Changes to an antibody Fv against ribosomal protein L25

The target was 50S ribosomal protein L25 from Pirellulaceae.

Target sequence (residues named without a prefix): MIQRELPIKIVFTDAVTRPRKSNQHIKRVRVAGSEDSFPEELRLEADEIADGGTLTIEDLSLPGDLEVVDRRDRDPIITVEMPKKDKRPRHDHRDHDDDDD

Starting Fv (heavy chain H: and light chain L:, each numbered sequentially): VH: DVQLQESGPSLVKPSQTLSLTCSVTGDSVTFGMSSWIRKFPGNRLEYMGFVLKSGNIFYNPSLKSRISITRDTSKNQYYLDLNSVTTEDTATYYCANQGLIYWGQGTLVTVSA VL: DIVLTQSPATLSVTPGNSVSLSCRASQSVGNNLHWYQQKSHESPRLLIKYADELESGIPSRFSGSGSGTDFTLSINSVETEDFGMYFCQQDYSSPATFGGGTKLEIK

The two are predicted to dock like this:
Amino acid sequence: MIQRELPIKIVFTDAVTRPRKSNQHIKRVRVAGSEDSFPEELRLEADEIADGGTLTIEDLSLPGDLEVVDRRDRDPIITVEMPKKDKRPRHDHRDHDDDDD
Amino acid sequence: DVQLQESGPSLVKPSQTLSLTCSVTGDSVTFGMSSWIRKFPGNRLEYMGFVLKSGNIFYNPSLKSRISITRDTSKNQYYLDLNSVTTEDTATYYCANQGLIYWGQGTLVTVSA
Amino acid sequence: DIVLTQSPATLSVTPGNSVSLSCRASQSVGNNLHWYQQKSHESPRLLIKYADELESGIPSRFSGSGSGTDFTLSINSVETEDFGMYFCQQDYSSPATFGGGTKLEIK
Repeated sequence: MIQRELPIKIVFTDAVTRPRKSNQHIKRVRVAGSEDSFPEELRLEADEIADGGTLTIEDLSLPGDLEVVDRRDRDPIITVEMPKKDKRPRHDHRDHDDDDD
Repeated sequence: DVQLQESGPSLVKPSQTLSLTCSVTGDSVTFGMSSWIRKFPGNRLEYMGFVLKSGNIFYNPSLKSRISITRDTSKNQYYLDLNSVTTEDTATYYCANQGLIYWGQGTLVTVSA
Repeated sequence: DIVLTQSPATLSVTPGNSVSLSCRASQSVGNNLHWYQQKSHESPRLLIKYADELESGIPSRFSGSGSGTDFTLSINSVETEDFGMYFCQQDYSSPATFGGGTKLEIK
């Protein structure tokens, strides 16, 4: 039985626009199993959250019988913020445009 | 505030089965790795085996024919059975959780006729 | 099995002095080498993980170095609470194994 601490690499493919703001909360995890060779890194495809969202430990795909042993399934790995819509500065000025929106 | 406590007999006769319980409080027994380790007279430590959150179990090959580790998630406990013991199994037995970060106090088990 | 050989078996030191403890593996374990302290009548405590990473809550006078087969635990300015047993442990290859220990005692 072997353990390794492995980095998590976040992957956005060419099918999405790479988000401008994201926060990777977990960069490395401890992985255990009976496999003879471990990968050098864990790759987490994040296209589904490119426009906002969170991926957690349960979203990792691990080869063979490998398991993450130092995190909980629901622990967030990465959060991508939704793009903000263009807005006038709030209350830092008193004027609002028409509020028909 | 994870705490572990070993329980079981302190004296076992040769050829019998040594059975120990580890009670876990403050976290789930399914988090991380739940392990059994023993320390022989003379300060030699041996990693006996462990169970992962999935239920996958791994044993030290030196004990494979004699050891069994099981778990009861509803009681938040896991167990050690060591069959066919001899005086050479006399040791202090520890349970440890979350990859050897949290340890029980240890319980001395003497194997003697 | 990977054999971890710790030296010296016993190390006598006056508080305030610095010491280094050796752990040598029979074959490479990369950086999968961890250090534990065990004081009398206590359970082991993790000090250093992955050769050189200090565990949370462990005083900064403890440090680790090495990779492959040769590893060192260093204690700068030993304090009286540091006396006890020190063990190295590898989990690079199955089964995980411990070294035979070094006893740190007052001179």

Every structure and every effect on binding described here came from computation, not from experiment.

1. The first round put serine in place of H:Asn56 in CDR-H2 and arginine in place of L:Glu53 in CDR-L2. Predicted affinity rose, and this design became the template for further changes. The glutamate had faced the like charge of target Glu5, whereas arginine formed a salt bridge with it, despite lying near Arg28. Serine gave up a hydrogen bond to Glu67, the pose shifted, and L:Asp91 gained a salt bridge with Arg30. Turning repulsion into attraction was the likeliest benefit, although neither change was tested alone.

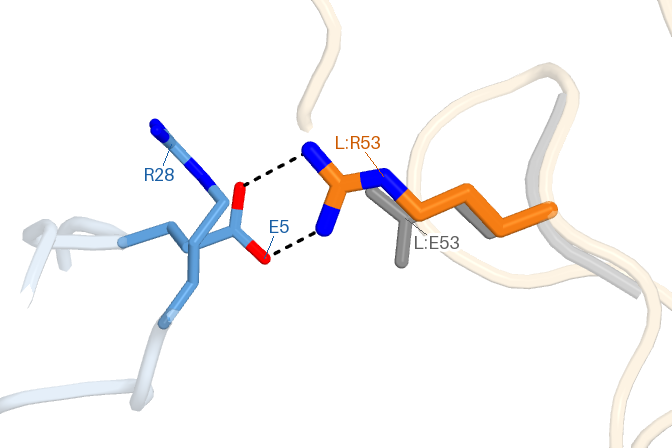
Arginine (orange) in place of L:Glu53 (gray, overlaid on the new pose), with target Glu5 and Arg28 in blue. Each close-up shows one of several predicted models, with close polar atoms joined by dashes; the description keeps to bonds found in a majority of the models.

2. Arginine in place of H:Lys53 in CDR-H2, together with glutamine in place of L:Arg53, was expected to reduce affinity greatly, and the template was kept. Like the lysine, the new arginine bridged to Asp73 and bonded through its backbone to Glu67. Glutamine, however, offered Glu5 only a neutral hydrogen bond. The lost charge pairing may explain the fall, but a cost from the bulkier heavy-chain residue could not be excluded.

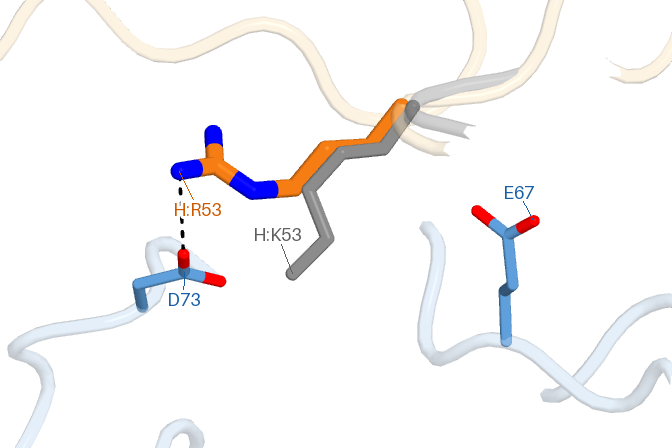
Arginine in place of H:Lys53, with target Glu67 and Asp73.

3. With threonine in place of H:Leu52 in CDR-H2, predicted affinity fell steeply, so leucine stayed. It had rested against Met1, Ala32 and Glu67. The smaller, polar threonine exchanged that packing for a hydrogen bond to Glu67, and H:Phe50 also lost contact with Met1. Nonpolar coverage seemed to be worth more here than an added polar bond.

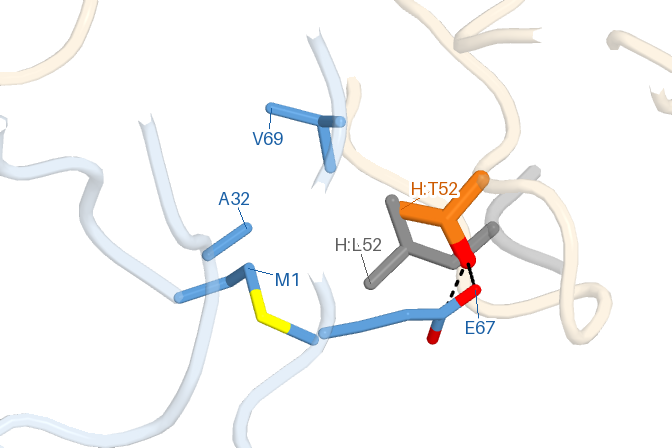
Threonine in place of H:Leu52, with target Met1, Ala32, Glu67 and Val69.

4. Arginine in place of L:Tyr50 in CDR-L2 was predicted to be very harmful and was discarded. Tyrosine had lain against Glu5. Arginine preserved that contact and added a salt bridge, but brought its positive charge close to Arg30. This repulsion, perhaps with the loss of the aromatic ring, apparently outweighed the new attraction.

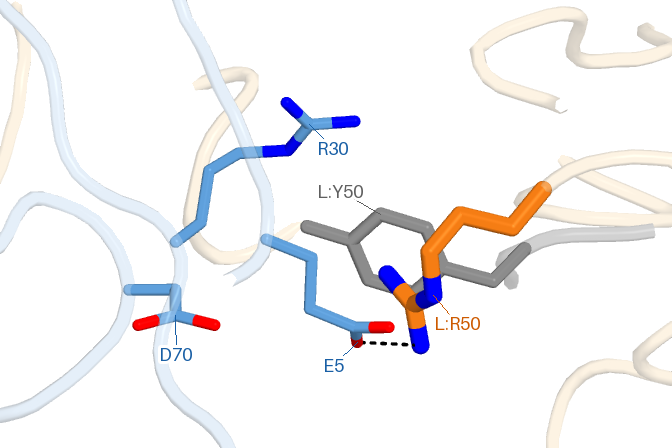
Arginine in place of L:Tyr50, with target Glu5, Arg30 and Asp70.

5. Asparagine in place of H:Lys53 left predicted affinity about the same, and the template retained lysine. The salt bridge to Asp73 disappeared, but asparagine kept the backbone bond to Glu67, settled against Val69 and hydrogen-bonded to its backbone. As the pose moved, H:Phe31 gained packing against Asp70 and Arg71, while L:Asp91 lost its bridge to Arg30. The gains and losses appeared to cancel.

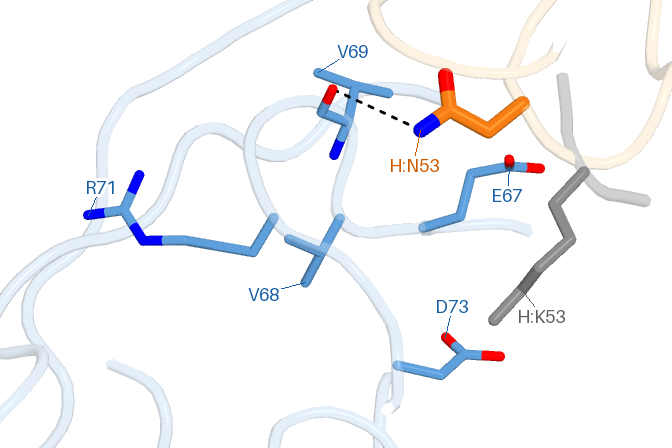
Asparagine in place of H:Lys53, with target Glu67, Val69 and Asp73.

6. This round combined arginine in place of H:Ser56 with asparagine in place of L:Ser94 in CDR-L3. The pair was expected to enhance affinity and entered the template. H:Ser56 had scarcely reached the target, whereas the long, cationic arginine formed salt bridges with Asp65 and Glu67, also lying against Asp65 and bonding to its backbone. L:Asn94 simply maintained a hydrogen bond to the Met1 backbone. The contacts pointed to arginine as the contributor, though its effect was not isolated.

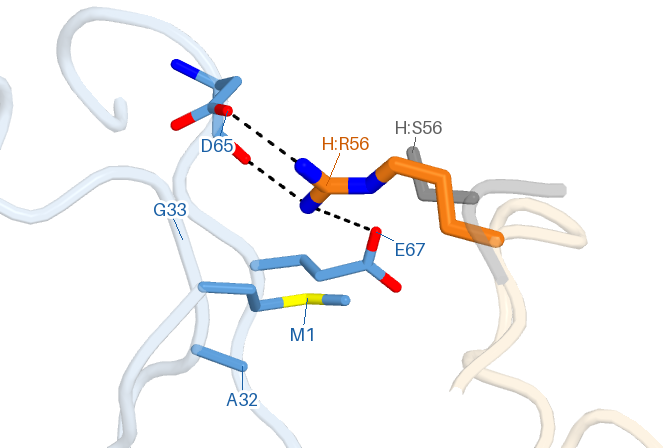
Arginine in place of H:Ser56, with target Asp65 and Glu67.

7. Phenylalanine in place of H:Lys53 was expected to hurt badly and was not adopted. Lysine had made hydrogen bonds with Glu67 and Val68 and a salt bridge with Asp73; phenylalanine only grazed Glu67. The pose shifted, and H:Arg56 lost its bridge to Glu67. Since neutral asparagine had been tolerated, the trouble probably lay in a bulky ring unable to hydrogen-bond, more than in the missing charge.

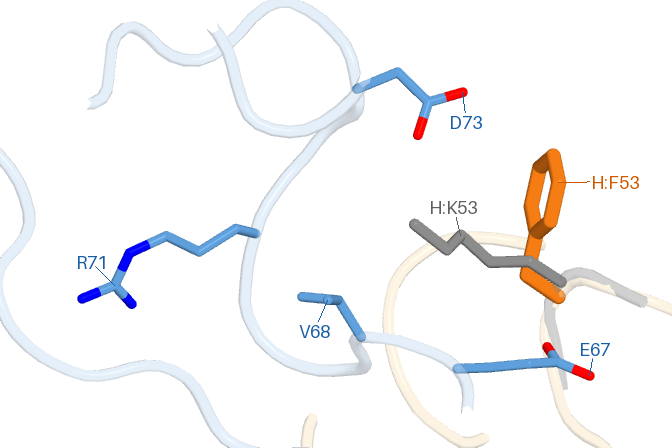
Phenylalanine in place of H:Lys53, with target Glu67, Val68, Arg71 and Asp73.

8. Methionine in place of L:Arg53 was paired with glycine in place of L:Tyr92 in CDR-L3. Predicted affinity fell sharply, and neither was kept. Methionine touched Glu5 but could not pair with its charge. Glycine gave up the tyrosine's packing and backbone hydrogen bond with Arg4. Either loss, or both, could have been responsible.

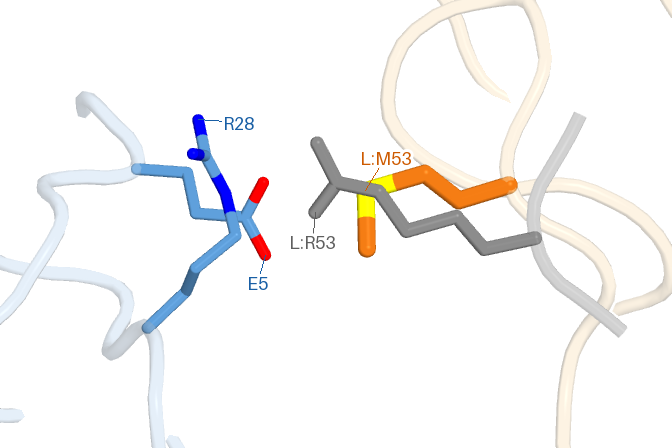
Methionine in place of L:Arg53, with target Glu5 and Arg28.

9. Tyrosine in place of H:Leu52 was predicted to be strongly harmful, leaving the template as it was. Leucine had fitted against Met1 and Glu67, but tyrosine could not be placed reliably in the model. The ring may have been too large, although there were no dependable contacts to confirm this.

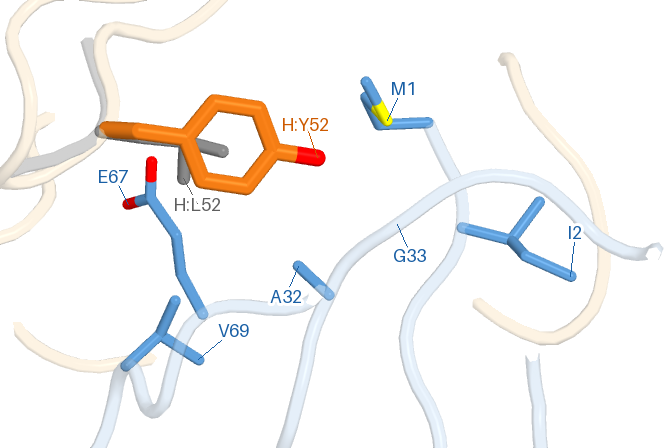
Tyrosine in place of H:Leu52, with target Met1, Ala32, Glu67 and Val69.

10. Asparagine in place of H:Arg56, with proline in place of H:Gln98 in CDR-H3, was predicted to be harmless but no improvement, and was not carried forward. The salt bridges to Asp65 and Glu67 vanished, as did the glutamine's packing against Asp70 and Arg71, while H:Asp27 gained packing against Arg72. The contacts did not explain why such losses cost so little, and the result cautioned against treating H:Arg56 as essential.

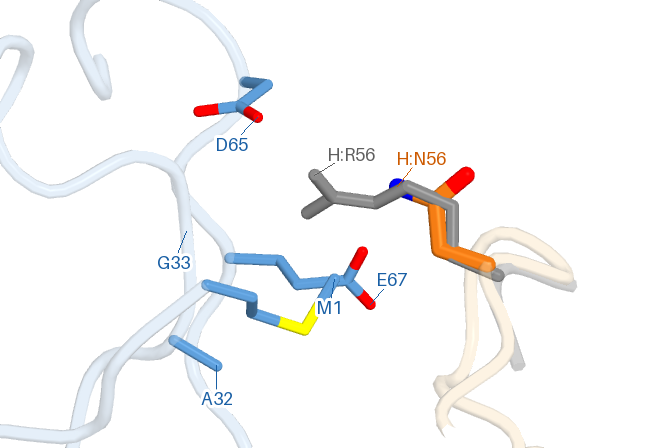
Asparagine in place of H:Arg56, with target Met1, Asp65 and Glu67.

11. With alanine in place of H:Gly99 in CDR-H3, predicted affinity held steady, and glycine remained. Glycine had hardly met the target, whereas alanine nestled against Arg30, Val69 and Asp70, and L:His34 gained a hydrogen bond to Arg30. For reasons the contacts did not reveal, the fuller interface brought no advantage.

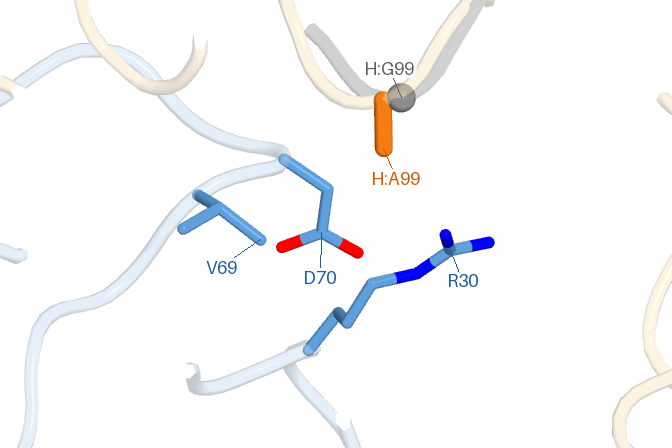
Alanine in place of H:Gly99, with target Arg30, Val69 and Asp70.

12. Threonine in place of H:Ile57 in CDR-H2 and alanine in place of H:Gln98 were together expected neither to help nor to hurt, so the template stood. Either residue at H:57 only brushed Met1. Alanine lost the packing against Asp70 and Arg71, but H:Met33 gained a backbone hydrogen bond with Val69 and H:Asp27 settled against Arg72, which may have compensated.

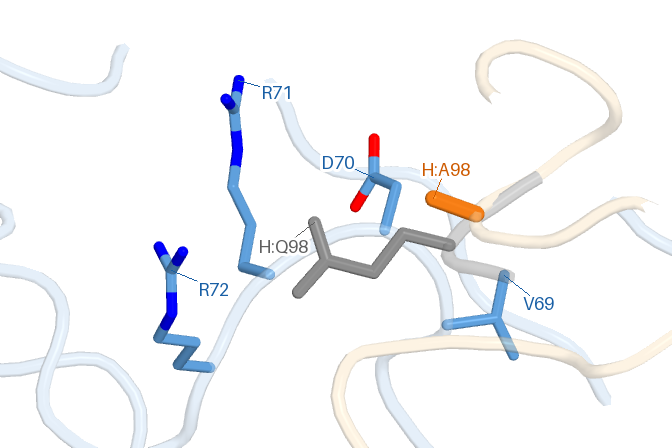
Alanine in place of H:Gln98, with target Val69, Asp70, Arg71 and Arg72.

13. Asparagine in place of H:Arg56 and glutamate in place of L:Arg53 restored two starting residues. The combination was expected to reduce affinity markedly and was set aside. The salt bridges to Asp65, Glu67 and Glu5 were lost, and glutamate again confronted Glu5. Because the same heavy-chain change had been tolerated with a different partner in round 10, the light-chain charge reversal was the more probable cause.

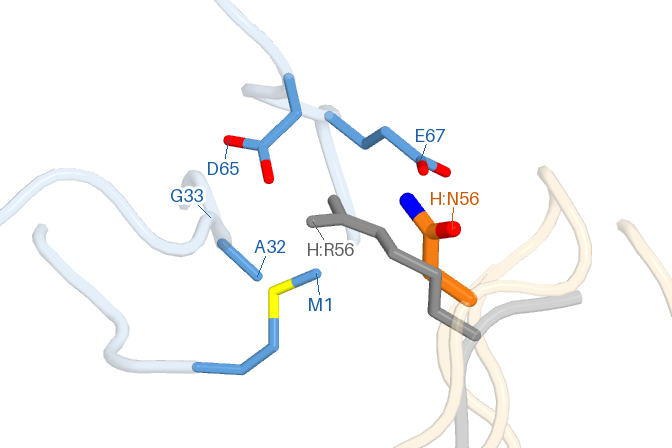
Asparagine in place of H:Arg56, with target Met1, Asp65 and Glu67.

14. Leucine in place of H:Gln98 was predicted to be helpful and joined the template. It lay against Asp70 and Arg71 as glutamine had, while L:Asn32 and the backbone of L:Asp91 gained hydrogen bonds to Arg30. Leucine may have suited the aliphatic parts of its charged neighbours better. Yet proline and alanine had lost this packing at no net cost in paired changes, so the benefit may also have been indirect, arising around Arg30.

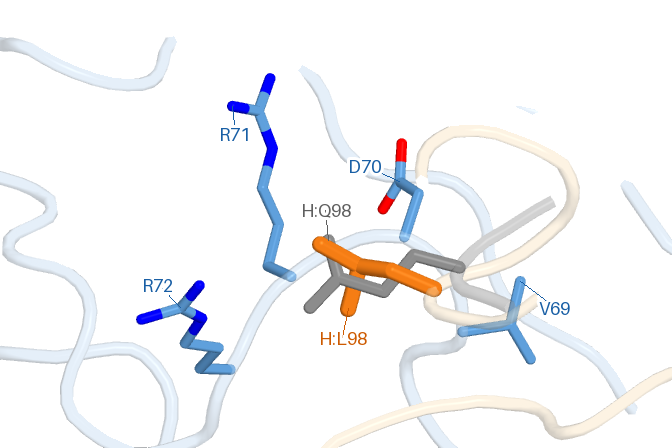
Leucine in place of H:Gln98, with target Val69, Asp70, Arg71 and Arg72.

15. With isoleucine in place of H:Leu52 and leucine in place of H:Ile101 in CDR-H3, predicted affinity fell, and both changes were dropped. Isoleucine kept contact with Glu67 but traded Met1 and Ala32 for Val69, while H:101 lost its faint contact with Asp70. In the shifted pose, H:Phe50 left Met1, H:Asp27 lost a salt bridge to Arg74, and H:Lys53 lost its backbone bond to Glu67. Branching nearer the backbone at H:52 may have disturbed the fit, though the two changes were not separated.

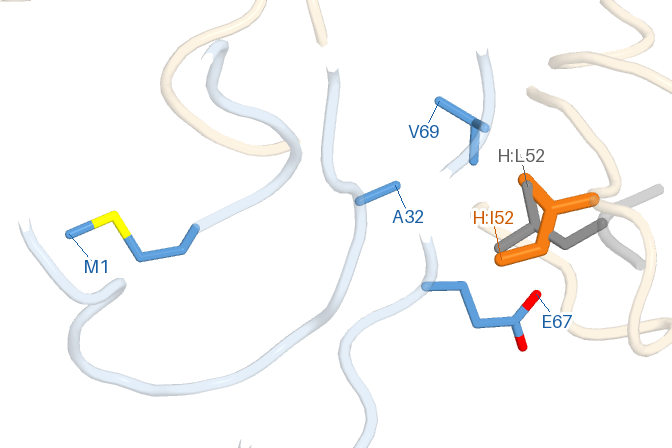
Isoleucine in place of H:Leu52, with target Met1, Ala32, Glu67 and Val69.

The best design was the template from round 14, which differed from the start by H:Arg56, H:Leu98, L:Arg53 and L:Asn94. Its predicted affinity was far higher than that of the starting Fv, and its interface was modelled with confidence.

Final sequence: VH: DVQLQESGPSLVKPSQTLSLTCSVTGDSVTFGMSSWIRKFPGNRLEYMGFVLKSGRIFYNPSLKSRISITRDTSKNQYYLDLNSVTTEDTATYYCANLGLIYWGQGTLVTVSA VL: DIVLTQSPATLSVTPGNSVSLSCRASQSVGNNLHWYQQKSHESPRLLIKYADRLESGIPSRFSGSGSGTDFTLSINSVETEDFGMYFCQQDYSNPATFGGGTKLEIK

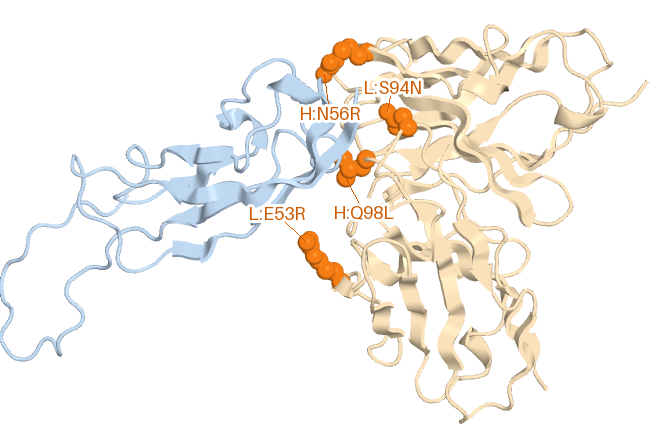
The final complex, with the target in pale blue, the binder in pale orange and side chains that differ from the start as orange spheres.

On the light chain, the predictions favored a positive side chain at L:53 opposite target Glu5, beside an uncharged tyrosine at L:50. The preferred design also engaged Arg30 through L:Asn32, L:Tyr50 and the acidic L:Asp91, covered Arg4 with L:Tyr92, and bonded to the Met1 backbone through a small polar residue at L:94.

On the heavy chain, they favored leucine at H:52 against Met1, Ala32 and Glu67, and leucine at H:98 against Asp70 and Arg71. H:Phe31, H:Met33 and H:Phe50 supplied further packing, and H:Asp27 paired with Arg72 and Arg74. Lysine or asparagine served at H:53, while arginine at H:56 complemented Asp65 and Glu67 without appearing indispensable.

The predictions disfavored threonine or tyrosine at H:52, phenylalanine at H:53 and arginine at L:50. On the weaker evidence of paired changes, they also argued against isoleucine at H:52, glycine at L:92 and any loss of the positive charge at L:53.